The binder covers a mixed surface on its target, a bacterial PemK/MazF family toxin of a type II toxin-antitoxin system. A hydrophobic patch, formed by strands and a loop, lies beside charged helical residues and a loop near the N-terminus. The binder is a nanobody (VHH). Every structure here is computed, and so is every gain, loss or tie: nothing has been measured.

Target: MPRTPSMITGGKSTAHARGDIVLLPFPFRDLDTTKVRPAVVISGKAYNRQGDLIVAAITTHPPRFPTGYRLSGWKEANLIAPSIVRMQLATVAEERVLHSPGKVNRDDLVEIEKRLSEVFELDKAKLSASRDRWT

Starting nanobody: QVQLQESGGGLVQPGGSLRLSCAASGRTSGTRRTSWFRQAPGKEREFVAVANAIDGFTFYADSVQGRFTVSRDDAKNTVYLQMNSLKPEDTAVYYCAIRIRLGRGRYEDYWGQGTQVTVSS

In silico complex, binder last:
């Protein structure tokens, strides 16, 4: 039987997971760094346990070009308006996170992961690794 | 190992003001941020406000923006929530919470017992 929770040890904090939405002062020069903005965590729990997060910016501004991913599940993620994930990435200290209102749904996460793979050209890296195996 | 005590709740008329206090005792070193949440009867607990001790940034839920202000007195280890222009919809039990860093990427959240705020004519 688990013990009755006590107010002294009420912490159940775990590292952020990929797909979590976090609010923080965003560190990009082309954004107002005095404002708190949403971002999606793209780094995994093992990385995040070390105290840093890698995040992608979230914006409500419609893209001038098809450069971002429009979240289908922005409401269930507890965002206040239709939102776009941009491949504008940053490493931030977890301690700068102010609040985590929700997370992206599974379908949106799959699409975000596809865009990340394209940005980093990960399929090319796999092709290179496969070729090395022949030698 | 950290205890939080909220105070300052009560009954107030619409348009009135209250100041909530959250006093922390125990091992509070490593406090990263202090948050206020509230829970109305039959509803989910909702975020109200947060202050980050590291860089001084604050953030407020849309429903309270411009009416509520969070502040901190580090000498007293106390965080305040100034609530102005209160509405019946603000009626809830208000909880403070702090996040303390235990190590790199490891943290623990502590909650107070809550204080009742009732806005009614």
């Amino acid at each position: 039987m688990p013990r009755t929770p006590s107010m002294i040890t009420g912490g159940k904090s775990t590292a952020h997971a990929r797909g979590d939405i976090v609010l923080l002062p965003f560190p990009f020069r082309d954004l107002d760094t005095t404002k708190v903005r949403p971002a999606v965590v793209i780094s995994g729990k093992a990385y995040n346990r070390q105290g840093d997060l890698i995040v992608a910016a979230i914006t409500t501004h419609p893209p001038r070009f098809p450069t971002g991913y429009r979240l289908s599940g922005w409401k269930e993620a507890n965002l206040i308006a239709p939102s776009i994930v941009r491949m504008q990435l940053a490493t931030v200290a977890e301690e700068r996170v102010l609040h985590s209102p929700g997370k992206v749904n599974r379908d949106d996460l799959v699409e975000i992961e596809k865009r990340l793979s394209e940005v980093f050209e990960l399929d090319k890296a796999k092709l290179s690794a496969s070729r090395d195996r022949w030698t | 190992q950290v205890q939080l005590q909220e105070s300052g709740g009560g009954l107030v008329q619409p348009g009135g003001s209250l100041r909530l206090s959250c006093a922390a005792s125990g091992r509070t070193s490593g406090t990263r941020r202090t948050s206020w949440f509230r829970q109305a009867p039959g509803k989910e607990r909702e975020f109200v406000a947060v202050a980050n001790a590291i860089d001084g940034f604050t953030f407020y839920a849309d429903s309270v923006q411009g009416r509520f202000t969070v502040s901190r007195d580090d000498a007293k280890n106390t965080v305040y929530l100034q609530m102005n222009s209160l509405k019946p919809e603000d009626t809830a039990v208000y909880y403070c919470a702090i996040r303390i860093r235990l190590g790199r990427g490891r943290y623990e959240d502590y909650w107070g017992q809550g204080t009742q705020v009732t806005v009614s004519s």

Numbering runs sequentially along each chain and follows no antibody scheme. Each step mutates the current lead, the best nanobody so far, and is compared with it.

What do Asn52→Val and Phe59→Val, both in CDR2, do to the starting design?

Prediction: The pair scores far below it. Asn52 hydrogen-bonds to the backbone of target Glu95 and lies against Leu98, while Phe59 rests on target Leu23 and Val36. The variant has no reliable docked position. Valine offers neither a polar side chain nor a ring's reach, and either loss could be responsible.

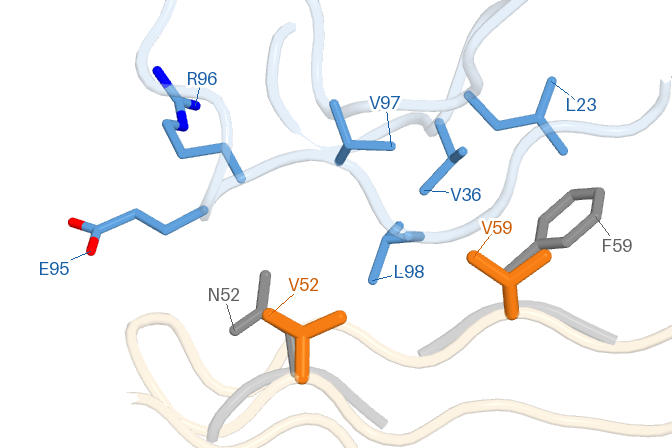
Asn52→Val and Phe59→Val are overlaid on the earlier pose near target Leu23, Val36, Glu95 and Leu98, with old side chains gray, new ones orange and target residues blue. In every panel, a dashed line is a polar contact in that particular model; the text goes by what most predictions agree on, which may be fewer bonds.

How does CDR3 respond to Tyr107→Gln with Glu108→Leu?

Prediction: These mutations are expected to reduce affinity sharply. In the lead, Tyr107 leans on target Glu94 and Glu108 on target Gly11. With both replaced, the nanobody cannot be placed with confidence.

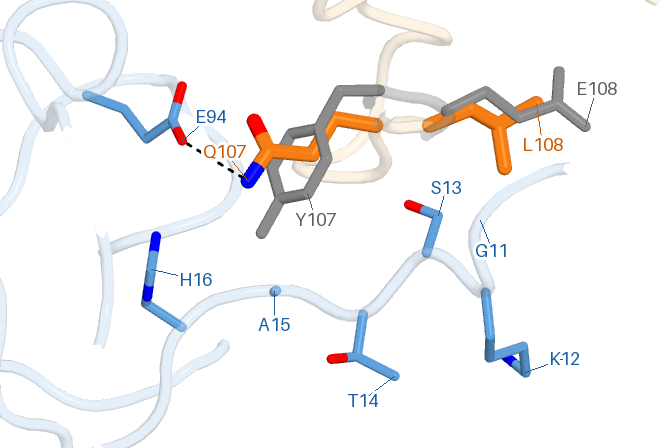
Tyr107→Gln and Glu108→Leu are shown with target Gly11 to His16 and Glu94.

What about Tyr107→Leu alone?

Prediction: It is predicted to impair binding. Leucine still meets target Glu94, but the nanobody shifts, bringing its Phe57 onto target Val36 and its Phe59 onto Leu98. These additions apparently do not make up for the ring in this lead.

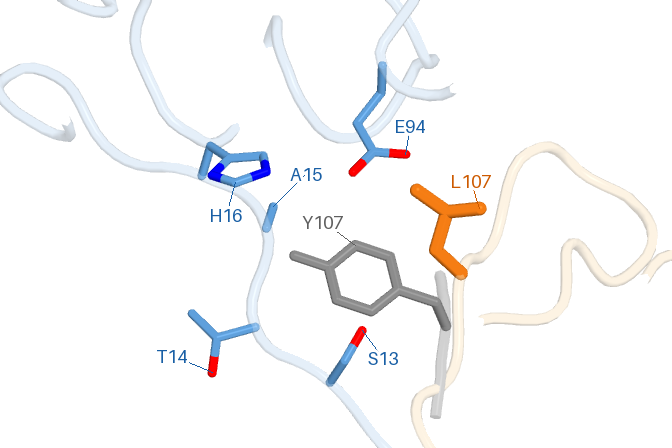
Tyr107→Leu is shown with target Ser13 to His16 and Glu94.

And Tyr107→Asp?

Prediction: This mutation is predicted to be very harmful. Tyrosine's packing against target Glu94 gives way to no dependable pose at all. A short, negative side chain beside a glutamate probably adds repulsion to the loss of bulk.

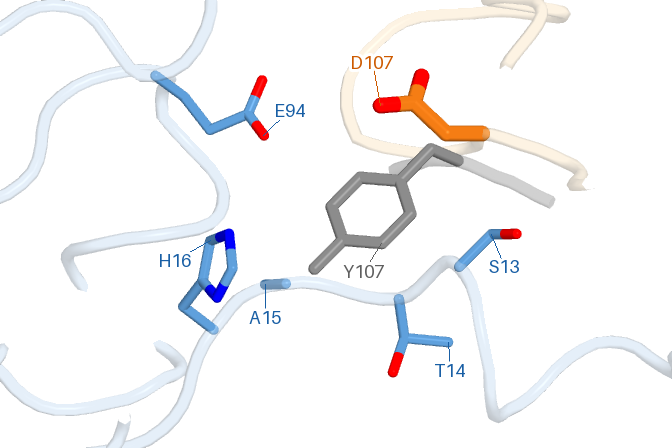
Tyr107→Asp is shown with target Ser13 to His16 and Glu94.

What follows from Arg104→Asp and Glu108→Gln in CDR3?

Prediction: The pair is predicted to boost binding and becomes the current lead. Arg104's hydrogen bond to the backbone of target Gln50 goes, and Asp104 only grazes target Arg49. Gln108 brushes target Gly11 to Ser13. Elsewhere, binder Arg33 gains a hydrogen bond to Glu94's backbone, and binder Phe57 and Phe59 reach Val36 and Leu98. Binder Asp55 loses its salt bridge to Arg96, and binder Asp109 its backbone bond to Gly11. Removing a positive charge near Arg49 may help, but neither mutation is tested alone.

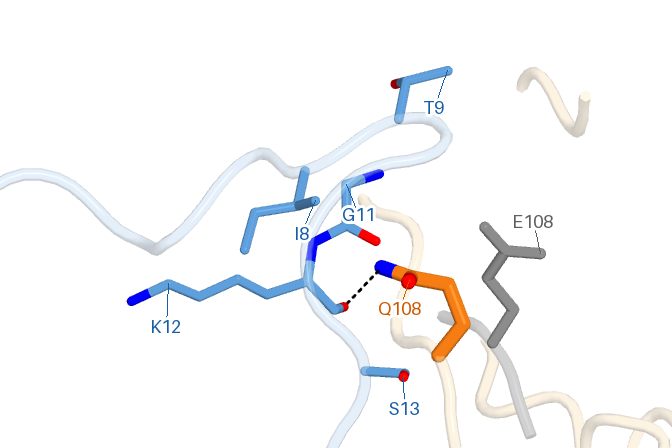
Glu108→Gln is shown with target Ile8, Thr9 and Gly11 to Ser13.

How does the new lead fare with Asn52→Lys and Phe59→Asn in CDR2?

Prediction: The variant scores far below it. Asn52's contacts with target Glu95 and Leu98 are replaced by no credible pose, as is Phe59's cover of target Leu23, Val36 and Leu98. Polar asparagine seems ill suited to that greasy patch, though lysine may share the blame.

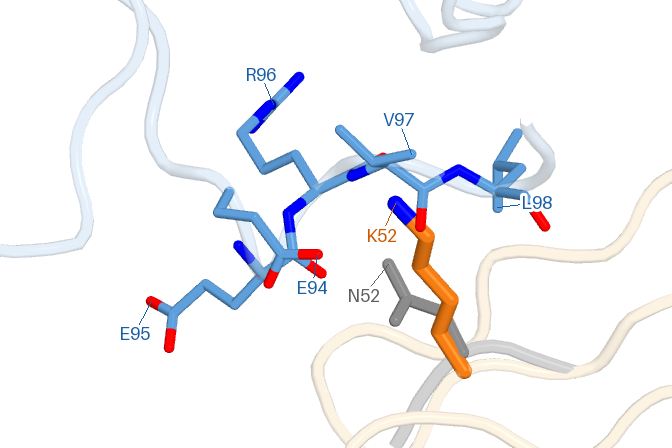
Asn52→Lys is overlaid on the earlier pose beside target Glu94 to Leu98.

What happens with Arg33→Val in CDR1 and Tyr107→Asn in CDR3?

Prediction: Together they are expected to reduce affinity greatly. Arg33 forms a salt bridge with target Glu94, bonds to the backbone of Glu94 and Val97, and lies along Val97 and Leu98. Tyr107 hydrogen-bonds to Glu94, rests on target His16 and pairs backbones with Thr14. Both mutations thus remove partners of Glu94, and docking becomes uncertain.

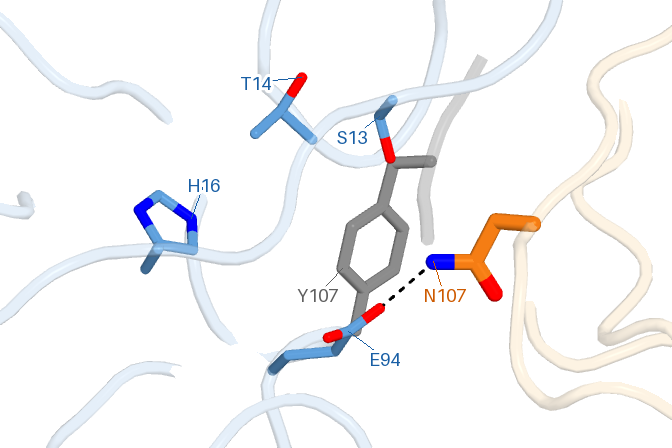
Tyr107→Asn is shown with target Ser13, Thr14, His16 and Glu94.

What is the effect of Asp109→Thr in CDR3?

Prediction: It is predicted to diminish binding. Aspartate hardly reaches target Ile8, whereas threonine makes a backbone hydrogen bond with Gly11, and binder Gln108 settles on Ser13. However, binder Asn52, Arg106 and Tyr107 lose their packing on target Leu98, Thr14 and His16, respectively. The new bond may come at the expense of the surrounding fit.

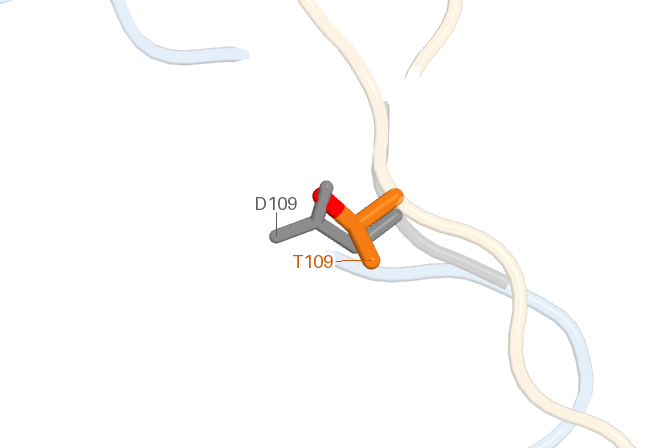
Asp109→Thr is shown with no target residue close enough to draw.

How do Phe57→Asp in CDR2 and Leu102→Phe in CDR3 compare with the lead?

Prediction: They score far below it, with no trustworthy pose. Phe57 covers target Pro25, Thr34, Val36 and Leu98, while Leu102 only skims target Ser13. Putting a charge on a largely nonpolar surface is the likelier cause, although the two are not separated.

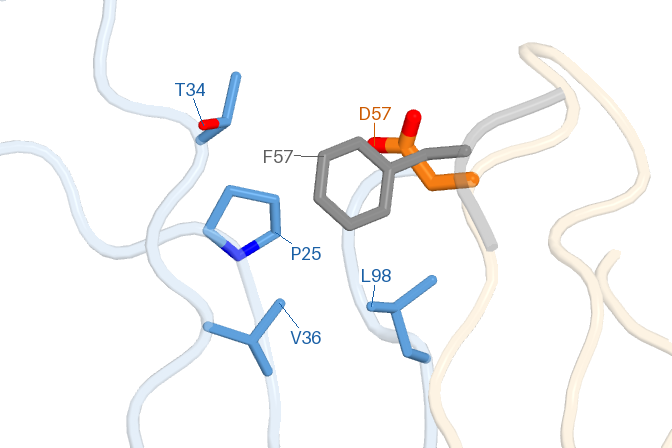
Phe57→Asp is shown with target Pro25, Thr34, Val36 and Leu98.

What comes of Asn52→Ile in CDR2 with Tyr107→His in CDR3?

Prediction: The combination is predicted to be harmful. Isoleucine touches target Glu95 without asparagine's hydrogen bond or Leu98 contact. Histidine keeps the bond to target Glu94 but lets go of Thr14 and His16. The pose moves, restoring binder Asp55's salt bridge to Arg96 while breaking binder Arg33's to Glu94, seemingly a poor exchange.

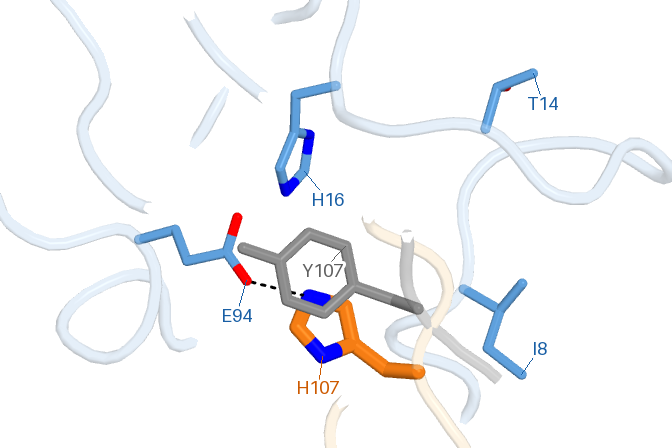
Tyr107→His is shown with target Ile8, Thr14, His16 and Glu94.

What do Arg33→Phe in CDR1 and Ile54→Arg in CDR2 do?

Prediction: They are predicted to impair binding severely, leaving no convincing docked arrangement. Phenylalanine cannot reproduce Arg33's salt bridge and hydrogen bonds with target Glu94 and Val97. Ile54 rests on target Glu95, and offering that acid an arginine does not rescue the variant.

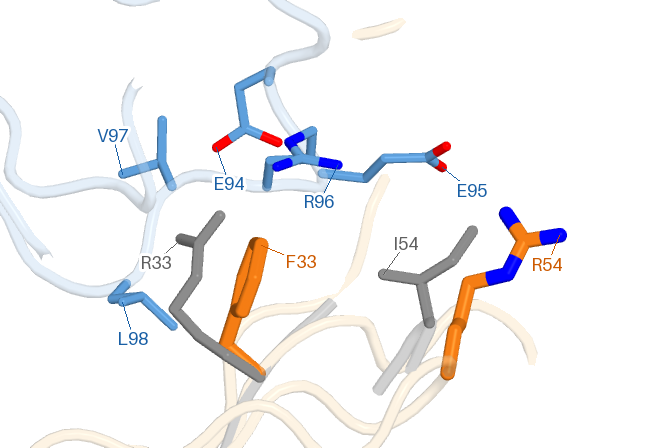
Arg33→Phe and Ile54→Arg are overlaid on the earlier pose beside target Glu94 to Leu98.

Where do Phe59→Leu in CDR2 and Gly105→Gln in CDR3 leave the design?

Prediction: It scores below the lead. Leucine retains the ring's partners, target Leu23, Val36 and Leu98. Gly105 merely grazes target Arg49, whereas glutamine presses on Gln50 and Gly51 and bonds to Gln50's backbone. The nanobody shifts, and binder Asp55 again pairs with Arg96, but binder Arg33 loses its Glu94 backbone bond and Val97 packing. The added bulk may displace more useful contacts.

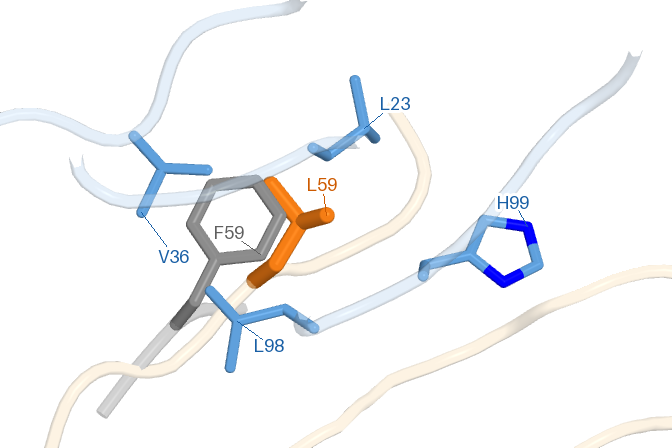
Phe59→Leu is shown with target Leu23, Val36, Leu98 and His99.

What does Asn52→Arg do by itself in CDR2?

Prediction: It is expected to enhance affinity and is carried forward. Arginine keeps the contact with target Leu98, extends to Pro25 and Arg96, and bonds to Arg96's backbone instead of Glu95's. Its reach and hydrogen-bonding tip appear to outweigh both the like charge of Arg96 and the loss of binder Arg33's bond to Glu94's backbone.

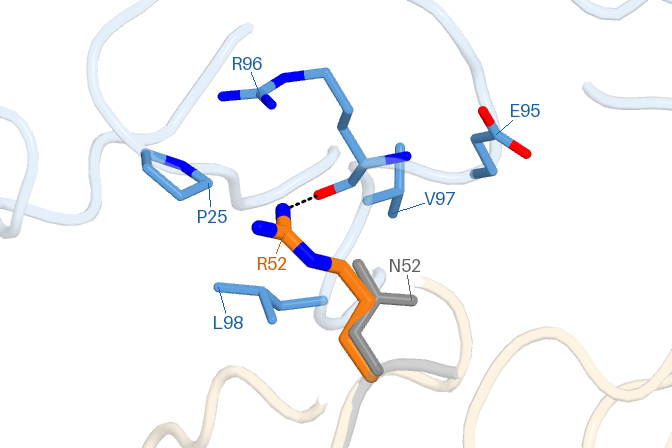
Asn52→Arg is shown with target Pro25 and Glu95 to Leu98.

What if Tyr107→Leu and Asp109→Thr are now combined in CDR3?

Prediction: The pair is predicted to be harmless but no better, so the lead stays. Leucine keeps the backbone bond to target Thr14 and the packing on Glu94, but gives up the His16 contact and the hydrogen bond to Glu94. Threonine brushes target Gly10, where aspartate has no stable partner. Each mutation scores below an earlier lead when made alone, and the contacts do not explain the tolerance here.

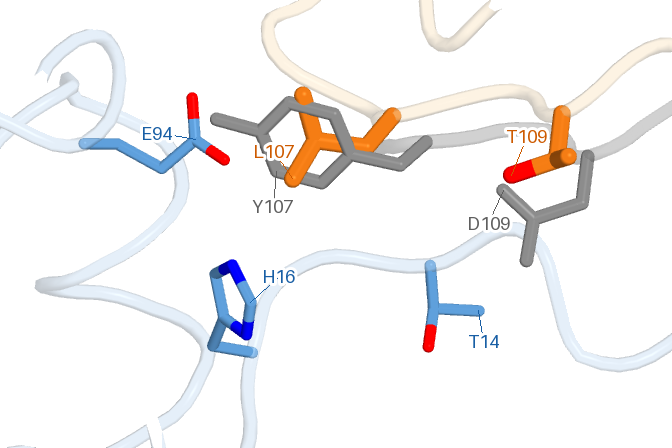
Tyr107→Leu and Asp109→Thr are shown with target Thr14, His16 and Glu94.

How is Phe57→Pro received in CDR2?

Prediction: It is predicted to diminish binding drastically. The ring lies across target Pro25, Val36 and Leu98, and with proline no pose is secure. As with aspartate here, lost hydrophobic cover is a plausible cause, and proline may also distort the backbone.

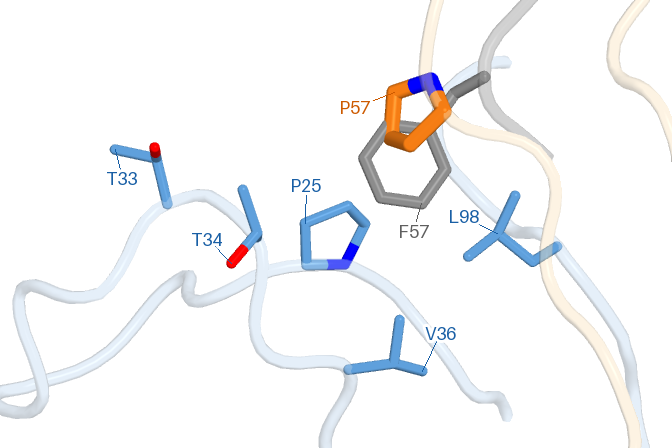
Phe57→Pro is overlaid on the earlier pose near target Pro25, Thr34, Val36 and Leu98.

What results from Arg101→Phe and Gly105→Met in CDR3?

Prediction: The variant scores far below the lead. Arg101 bonds to the backbone of target Arg49, whereas phenylalanine finds no lasting partner. Methionine spreads over target Arg49 to Gly51, which glycine scarcely reaches. The pose shifts, parting binder Arg32 from target Glu94 and binder Arg106 from Ser13 and Thr14. Again, bulk at 105 accompanies displacement, though losing Arg101 may also matter.

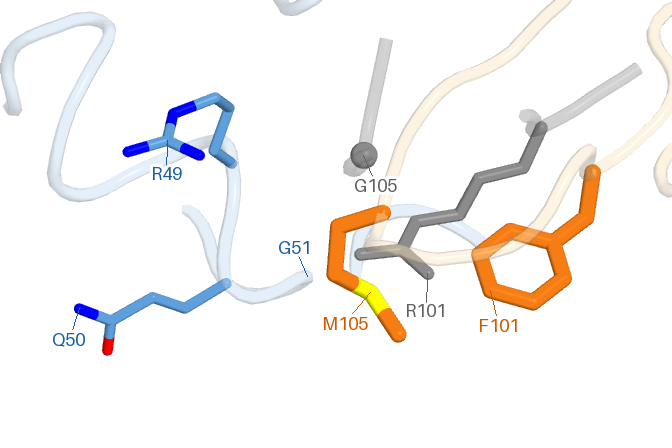
Arg101→Phe and Gly105→Met are shown with target Arg49, Gln50 and Gly51.

What is the effect of Arg32→Gly in CDR1 with Gln108→Ala in CDR3?

Prediction: Expected affinity is about unchanged, and the mutations are not kept. Glycine forfeits Arg32's salt bridges to target Glu94 and Glu95, while alanine, like glutamine, only skims Gly11 and Lys12. Binder Gly105 replaces Arg101 in bonding to target Arg49's backbone, and binder Tyr107 loses its Glu94 hydrogen bond but gains packing on Thr14 and Ala15. These adjustments may compensate.

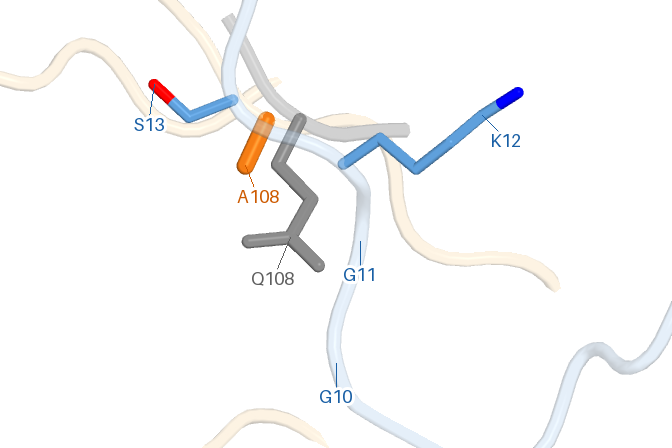
Gln108→Ala is shown with target Gly10 to Ser13.

How do Arg106→Leu and Tyr110→Arg in CDR3 fare?

Prediction: They are predicted to improve binding and form the new lead. Arg106 bonds to target Ser13 and lies against Ser13, Thr14 and the like-charged Arg49. Leucine loses the bond but keeps that packing and adds Ala15. Arg110 just brushes target Gly11, where tyrosine has no consistent contact. Relief of repulsion is a reasonable inference, but neither mutation is isolated.

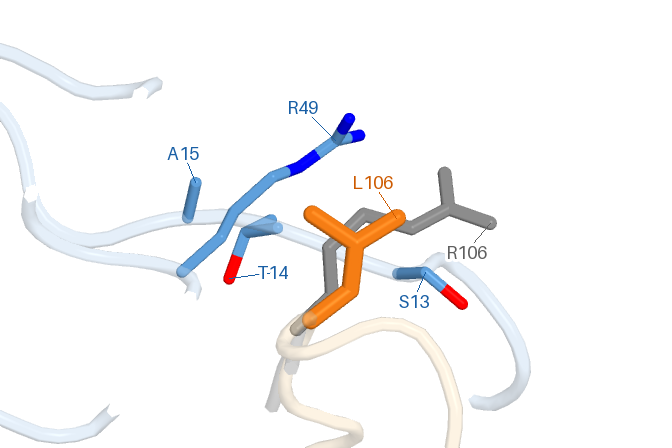
Arg106→Leu is shown with target Ser13, Thr14, Ala15 and Arg49.

This lead is the best design overall. It carries Asn52→Arg, Arg104→Asp, Arg106→Leu, Glu108→Gln and Tyr110→Arg, scores far above the start and has a confidently modelled interface.

Final nanobody: QVQLQESGGGLVQPGGSLRLSCAASGRTSGTRRTSWFRQAPGKEREFVAVARAIDGFTFYADSVQGRFTVSRDDAKNTVYLQMNSLKPEDTAVYYCAIRIRLGDGLYQDRWGQGTQVTVSS

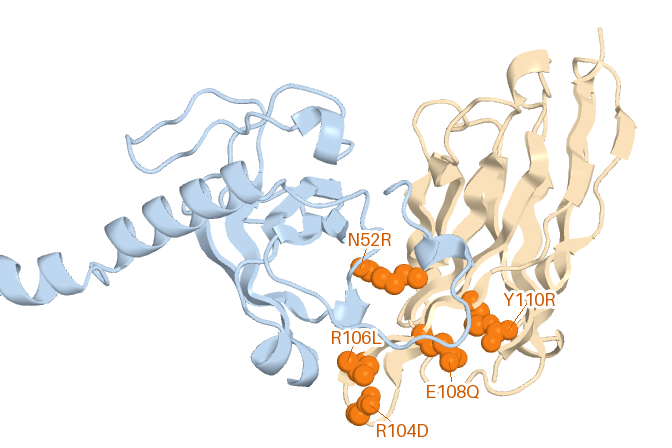
The final complex has the target in pale blue, the binder in pale orange and side chains that differ from the start as orange spheres.

The predictions favor broad hydrophobic cover of target Leu23, Pro25, Val36 and Leu98, supplied by binder Phe57, Phe59 and Val50, with framework Phe37 and Phe47 on neighboring His99. Arginine at binder position 52 extends that cover and bonds to the target's backbone. Target Glu94 favors positive partners, notably binder Arg33 and Arg99, while Arg32 appears more dispensable. Tyrosine is the safest choice at binder position 107, between target Glu94 and His16, with leucine tolerated in one setting.

Near target Arg49, the predictions lean toward aspartate at binder position 104 and leucine at 106, each tested only in a pair, while retaining Arg101 and Gly105. They argue against small or polar replacements for Phe57 and Phe59, an acid at 107, removal of Arg33, and added contacts that pull the nanobody away from its hold on Glu94.